Student: How can an antibody grip a mostly helical surface that mixes positive and negative charges with polar and greasy side chains? The target is 26S proteasome non-ATPase regulatory subunit 8-like protein A, from flowering plants.

Target sequence: MDPKLTEVSQLFQRFKTAFLRSDFDTCTTFLSQLKVSLTQFRSLPPLFEDTPNAIRELNLARDIYEHAVVLSVKTEDQDAFERDFFQLKPYYTDAG

Starting antibody Fv: VH: QVQLQESGAGLVKPSETLSLTCGVAGGSISGYFSSWIRQPPGKGLEWIGEIKNSDNTNYNPSLKSRVTISVDTSKSQFSLKLSSVTAADTAVYYCARPLDDPLEGGIFAYWGQGTLVTVSS VL: DIQMTQSPSILSASVGDRVTITCRASQSIGIDLAWYQQKPGKAPTLVIYDASTLQSGVPSRFSGTESGTEFTLTISSLQPDDFATYYCQQYGGLPLTFGQGTKLEIK

Modelled complex:
Amino acid sequence: MDPKLTEVSQLFQRFKTAFLRSDFDTCTTFLSQLKVSLTQFRSLPPLFEDTPNAIRELNLARDIYEHAVVLSVKTEDQDAFERDFFQLKPYYTDAG
Amino acid sequence: QVQLQESGAGLVKPSETLSLTCGVAGGSISGYFSSWIRQPPGKGLEWIGEIKNSDNTNYNPSLKSRVTISVDTSKSQFSLKLSSVTAADTAVYYCARPLDDPLEGGIFAYWGQGTLVTVSS
Amino acid sequence: DIQMTQSPSILSASVGDRVTITCRASQSIGIDLAWYQQKPGKAPTLVIYDASTLQSGVPSRFSGTESGTEFTLTISSLQPDDFATYYCQQYGGLPLTFGQGTKLEIK
Repeated sequence: MDPKLTEVSQLFQRFKTAFLRSDFDTCTTFLSQLKVSLTQFRSLPPLFEDTPNAIRELNLARDIYEHAVVLSVKTEDQDAFERDFFQLKPYYTDAG
Repeated sequence: QVQLQESGAGLVKPSETLSLTCGVAGGSISGYFSSWIRQPPGKGLEWIGEIKNSDNTNYNPSLKSRVTISVDTSKSQFSLKLSSVTAADTAVYYCARPLDDPLEGGIFAYWGQGTLVTVSS
Repeated sequence: DIQMTQSPSILSASVGDRVTITCRASQSIGIDLAWYQQKPGKAPTLVIYDASTLQSGVPSRFSGTESGTEFTLTISSLQPDDFATYYCQQYGGLPLTFGQGTKLEIK
């Protein structure tokens, strides 16, 4: 419904397709784009603003970062793991 | 302009191994999921499998126990081996490569002309 | 496996007709659907990808739409070159799967 939410959801679907294929180089490329696109959503940590699509935005972002953490394990990238896990934690502890 | 060409024996005896090679010209195979796809005479298309590199292959589960796909980037070639063939494996075999963009694969913009492989005693 | 069901199996039409071919996925594939045209003795050629994006060089009379798990290929004014067999193919999951085909033939 919201164009920005739709755009991010479609890009994440492409990430998930690449992830299914174990195409982790392509996953890394899409993840970089996804992280930039997520900055458009004010409902996400740390702001947690109440927006019309806040629940959908939060759920989508959590799912993206969950996949990002798994990707860092698959690629054995310790620094990415620590960064992405740090970004993921507020979705479990601070969700408002 | 990316061009693909299949080569290999057109006649294979039952229980033996079907072996084909796809040569790629006018473009790279590095970084793309290249596929083998087959079509029995007068029937539809069946995806056999794909390869990006030696660590990244995916096979149709219906054929997985009998299929090996490999790539040689220095020769710009990828290959198909299908073991223990029967008459049911008689088909036109195509190699295919995806669009340059987007990078995720599975959208076959470039096809070889196809080669008929007949399995017969 | 994601099953792709095409209809009709055979479509008879005349030059100038508007024709539609449908493809239904057995589960959600988003927009990860391509359409191919195949003429006798030739390899398939890509017509549409991402459900509605026209491949370079394909005439604008071809279009694609999606609604949920139902996808359509439309030819707005059929030309002699358009008589062929059409296949849909999903790439939203593995294995990649094709519909069984629709033969578009002259009435």

Tutor: It has to compensate for the water those charged and polar groups give up. All structures and outcomes here are predictions, with no measured affinities behind them. HC and LC mark the antibody's heavy and light chains, and numbering is sequential along each chain.

Student: What does HC E104R+G105N+G106E do in CDR-H3?

Tutor: The modelled interaction gets stronger, so this becomes the template, the design that further replacements build on. Both glycines only graze target R21, whereas HC N105 makes a backbone hydrogen bond to it and HC E106 a salt bridge. HC R104 trades a salt bridge with target R14 for a close like charge. Gains at R21 may outweigh that, but no replacement is isolated.

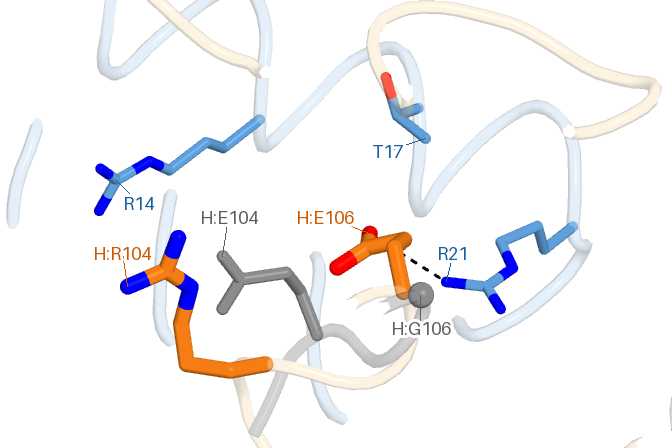
HC E104R+G106E near target R14, T17 and R21 (blue), with old side chains (gray) overlaid on the new (orange). The close-ups each come from a single predicted structure, whose polar contacts are dashed; only those that persist from model to model count as bonds in the text.

Student: And HC F33K+E106M?

Tutor: It is predicted to bind far more weakly, with no reliable pose. HC F33 lies against target R21 and D23 in the template. Lysine there could repel R21, while methionine gives up the salt bridge from HC 106.

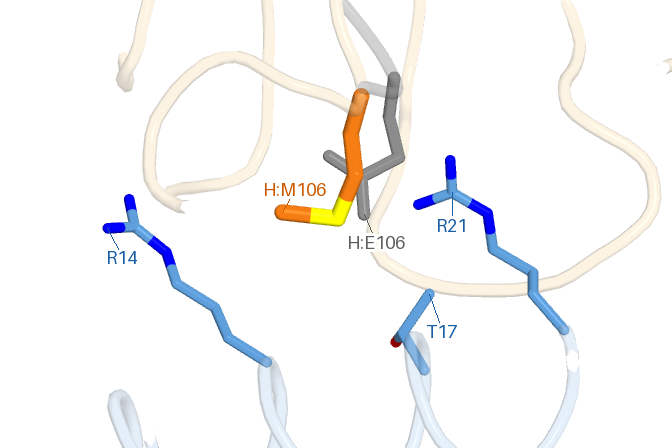
HC E106M with target R14, T17 and R21.

Student: What about HC E106P alone?

Tutor: It underperforms in silico. Proline rests against target R21 but cannot pair with its charge, and the backbone hydrogen bond from HC N105 also goes. Those losses probably explain the drop.

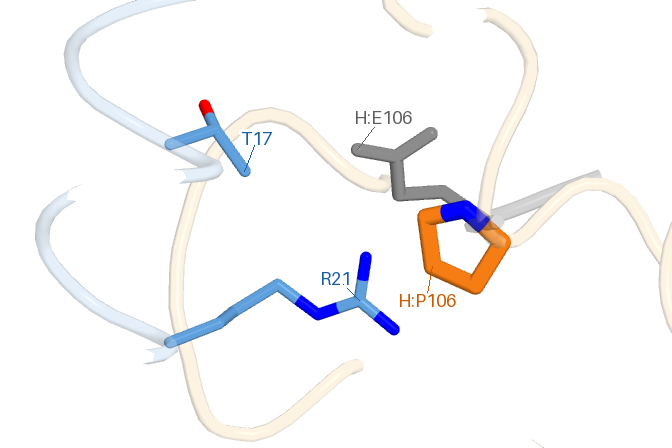
HC E106P beside target T17 and R21.

Student: How does HC F33D+E50Q with LC I31Y fare?

Tutor: It is expected to be a much weaker binder. It removes the aromatic ring and HC E50's salt bridge at target R21, and enlarges the LC residue touching target Q10. Without a trustworthy pose, the blame cannot be divided.

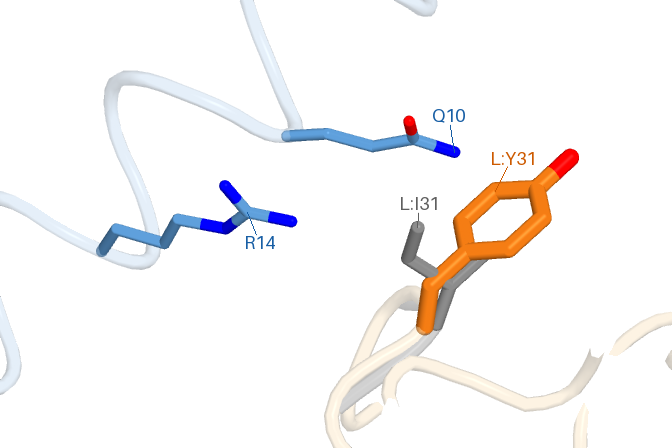
LC I31Y near target Q10 and R14, overlaid on the template's pose.

Student: And the trial with HC N105G+E106P?

Tutor: It outperforms the template in silico and takes its place. Proline packing replaces the hydrogen bond and salt bridge to target R21, while LC I31 and D32 gain hydrogen bonds to target Q10. Only HC N105G separates this from the proline-only trial. Glycine makes no lasting contact, so its flexibility perhaps lets the loop accommodate the rigid proline.

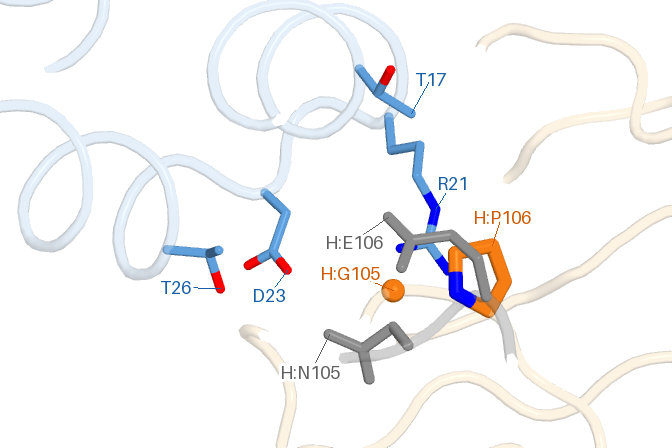
HC N105G+E106P with target T17, R21, D23 and T26.

Student: What comes of HC E50Q+N58K with LC I31N?

Tutor: The modelled interaction gets far weaker, and no dependable pose emerges. Target R21 loses its acidic partner, and a lysine replaces the HC asparagine lying against it, plausibly causing repulsion. Losing the LC isoleucine at target Q10 may contribute too.

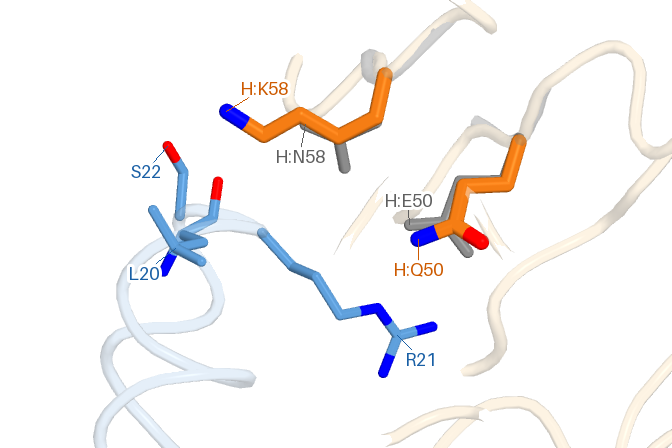
HC E50Q+N58K near target L20, R21 and S22, overlaid on the template's pose.

Student: What about LC G92T in CDR-L3?

Tutor: It is predicted to bind more tightly and becomes the template. Threonine keeps glycine's backbone hydrogen bond to target T17 and adds packing and a hydrogen bond at target Q13, which LC D32 now also bonds to. A small hydroxyl-bearing side chain seems to suit that amide.

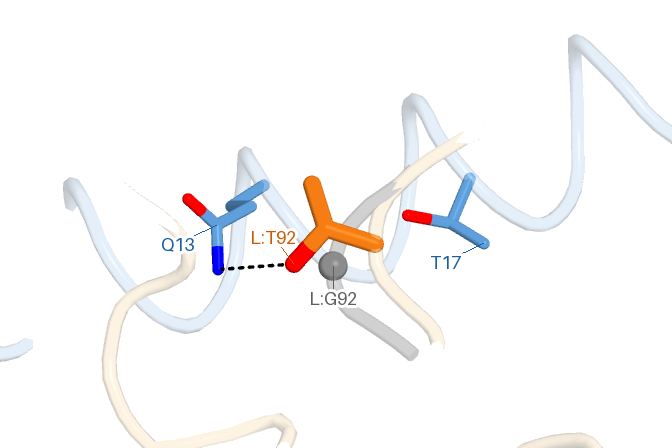
LC G92T beside target Q13 and T17.

Student: And HC P106Y with LC L94M?

Tutor: That pair underperforms in silico. Tyrosine reaches beyond target R21 to T17, A18 and D23, and methionine keeps leucine's contacts with target L20 and R21. However, LC I29 and D32 lose their hydrogen bonds to the target glutamines, suggesting that added bulk shifts the light chain.

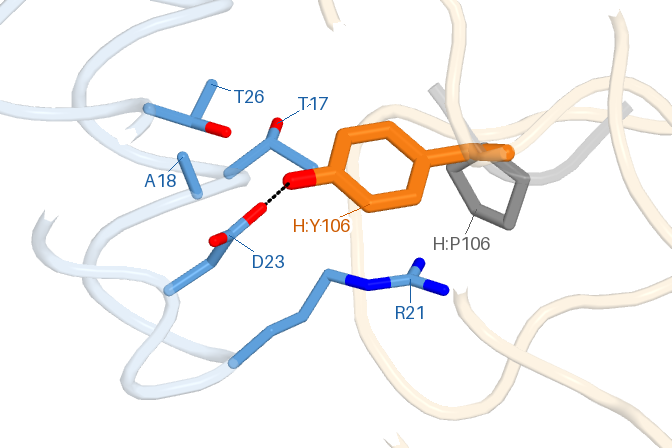
HC P106Y among target T17, A18, R21 and D23.

Student: What does HC L103E do?

Tutor: The modelled interaction gets weaker. Leucine covers target T29 and F30, but glutamate retains only F30, and light-chain hydrogen bonds to target Q13 disappear. A charge probably suits this greasy patch poorly.

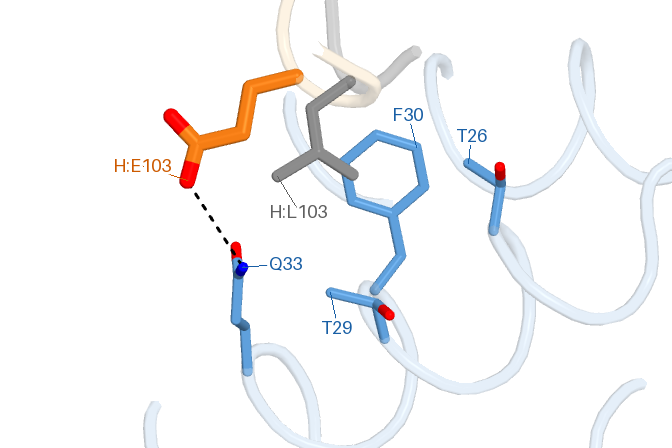
HC L103E near target T29 and F30.

Student: How about HC N58W+P102N with LC L94Y?

Tutor: It is predicted to bind much more weakly, without a credible pose. In the template, HC N58 hydrogen-bonds to the backbone of target R21, LC L94 sits against target L20 and R21, and HC P102 skims target T26. Two large rings might crowd R21, though that is conjecture.

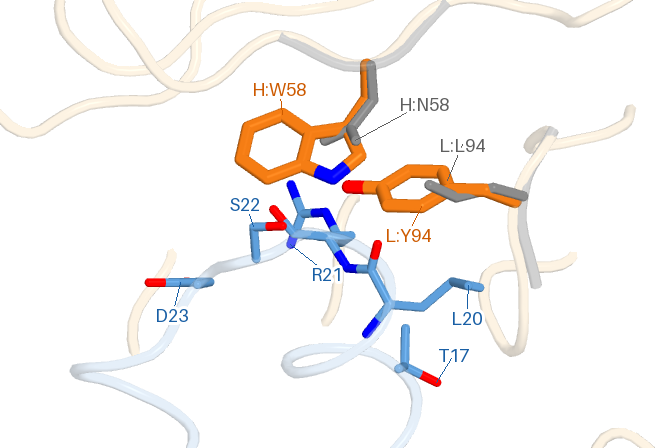
HC N58W and LC L94Y around target L20, R21 and S22, overlaid on the template's pose.

Student: And HC N56D in CDR-H2?

Tutor: It is expected to be a weaker binder. Asparagine hydrogen-bonds to the backbone of target R21 and S22, whereas aspartate holds no stable contact. The likely reason is that its side chain cannot donate hydrogen bonds, and nearby target D23 may repel it.

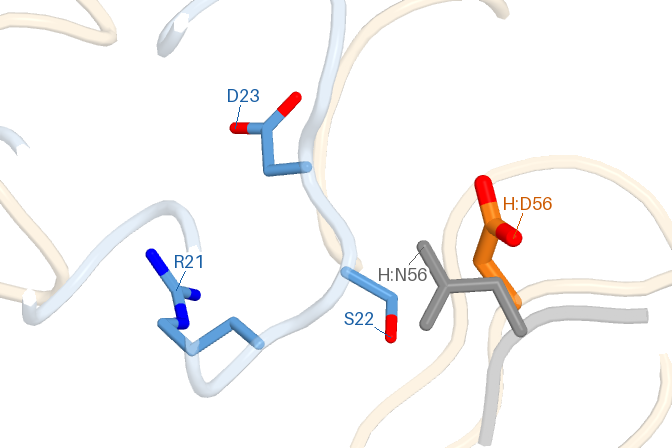
HC N56D beside target R21, S22 and D23.

Student: What happens with HC R104E and LC G30Y+T92G?

Tutor: In silico, it underperforms. HC E104 does not recover its original salt bridge to target R14. LC Y30 spreads over target S9, Q10 and Q13, but Q13 loses the threonine side chain and its bonds with LC I29 and D32. The new packing apparently fails to compensate.

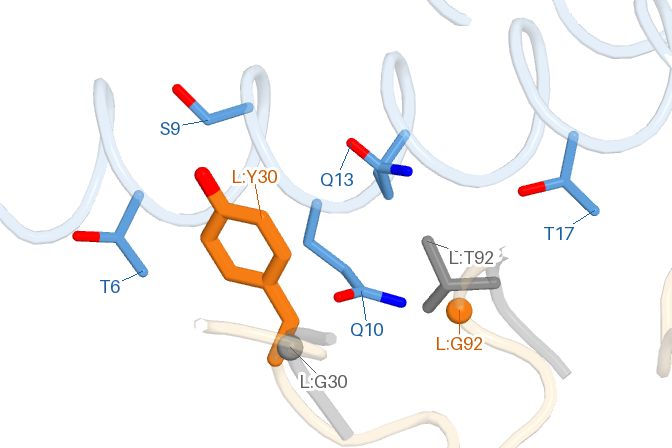
LC G30Y+T92G with target S9, Q10, Q13 and T17.

Student: And HC P102Q+L103I with LC G30A?

Tutor: The modelled interaction gets much weaker. HC Q102 finds no lasting partner, and HC I103 keeps target F30 but loses T29. LC A30 touches target Q13, yet other light-chain contacts with Q10 and Q13 go. Losses across both chains may add up.

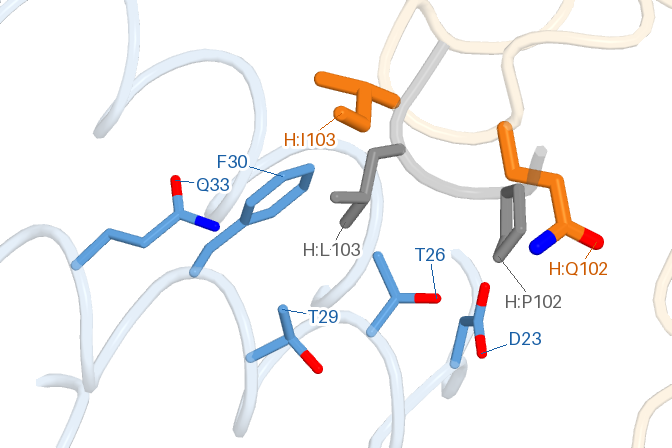
HC P102Q+L103I near target T26, T29 and F30.

Student: What of HC P106L with LC D32V?

Tutor: A far weaker binder is expected. Leucine touches target T17 as well as R21, but valine, lying against target Q13, cannot reproduce LC D32's salt bridge to target R14 or its hydrogen bonds to Q10 and Q13. That lost network is a plausible cause, though not an isolated one.

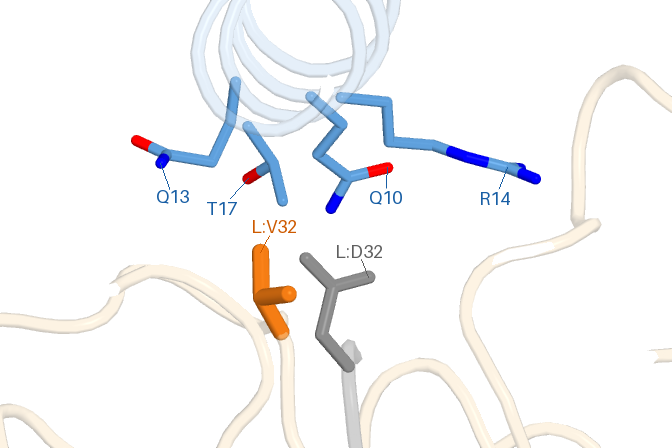
LC D32V among target Q10, Q13, R14 and T17.

Student: And HC P106Q?

Tutor: It is predicted to bind more weakly. Glutamine still lies against target R21, but HC N56 loses its packing on target S22, and HC N58 its bond to the R21 backbone. Proline may help hold the heavy chain in place.

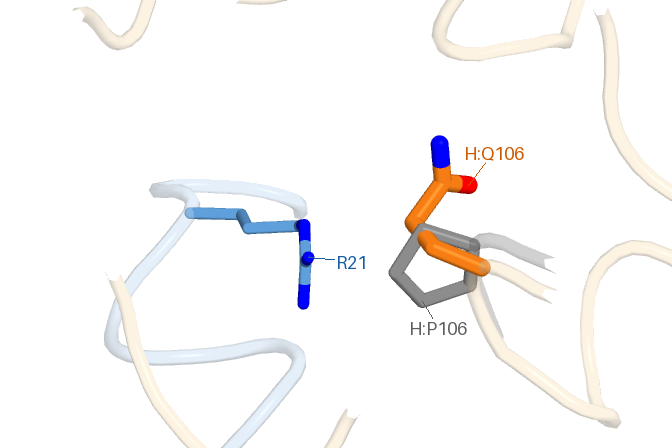
HC P106Q beside target R21.

Student: Which design comes out best overall?

Tutor: The one carrying HC E104R+G106P and LC G92T, with HC 105 back at glycine. It is predicted to bind far more tightly than the start, with moderate confidence in the modelled interface.

Its sequence: VH: QVQLQESGAGLVKPSETLSLTCGVAGGSISGYFSSWIRQPPGKGLEWIGEIKNSDNTNYNPSLKSRVTISVDTSKSQFSLKLSSVTAADTAVYYCARPLDDPLRGPIFAYWGQGTLVTVSS VL: DIQMTQSPSILSASVGDRVTITCRASQSIGIDLAWYQQKPGKAPTLVIYDASTLQSGVPSRFSGTESGTEFTLTISSLQPDDFATYYCQQYTGLPLTFGQGTKLEIK

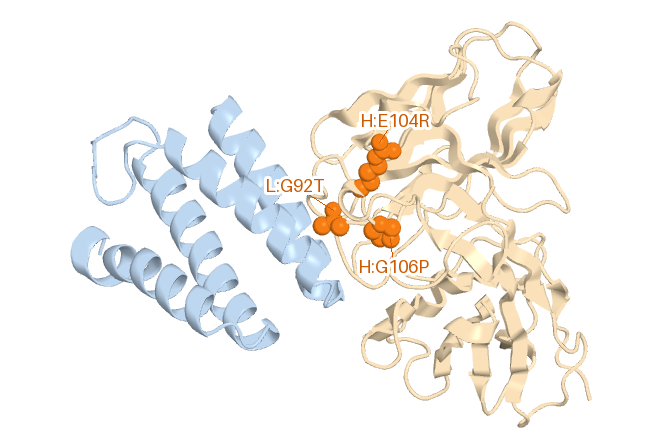
The whole complex, with the target pale blue, the antibody pale orange, and HC E104R+G106P and LC G92T as orange spheres.

Student: So what does this target want from a binder?

Tutor: The predictions favor surrounding target R21 with an acid at HC 50, an aromatic ring at HC 33, leucine at LC 94, and proline at HC 106 preceded by glycine. Asparagines at HC 56 and 58 bond to the nearby backbone, HC K52 pairs with target D23, and HC L103 covers target T29 and F30. Aspartates at LC 32 and 50 meet target R14, while LC T92 engages target Q13. HC R104 barely makes contact, and its own value is unresolved.

They disfavor acids at HC 56 or 103 and glutamine in place of HC P106. Less certainly, because those replacements come in groups, they also argue against positive charge or extra bulk around target R21, and against sacrificing the light chain's hydrogen bonds for more packing.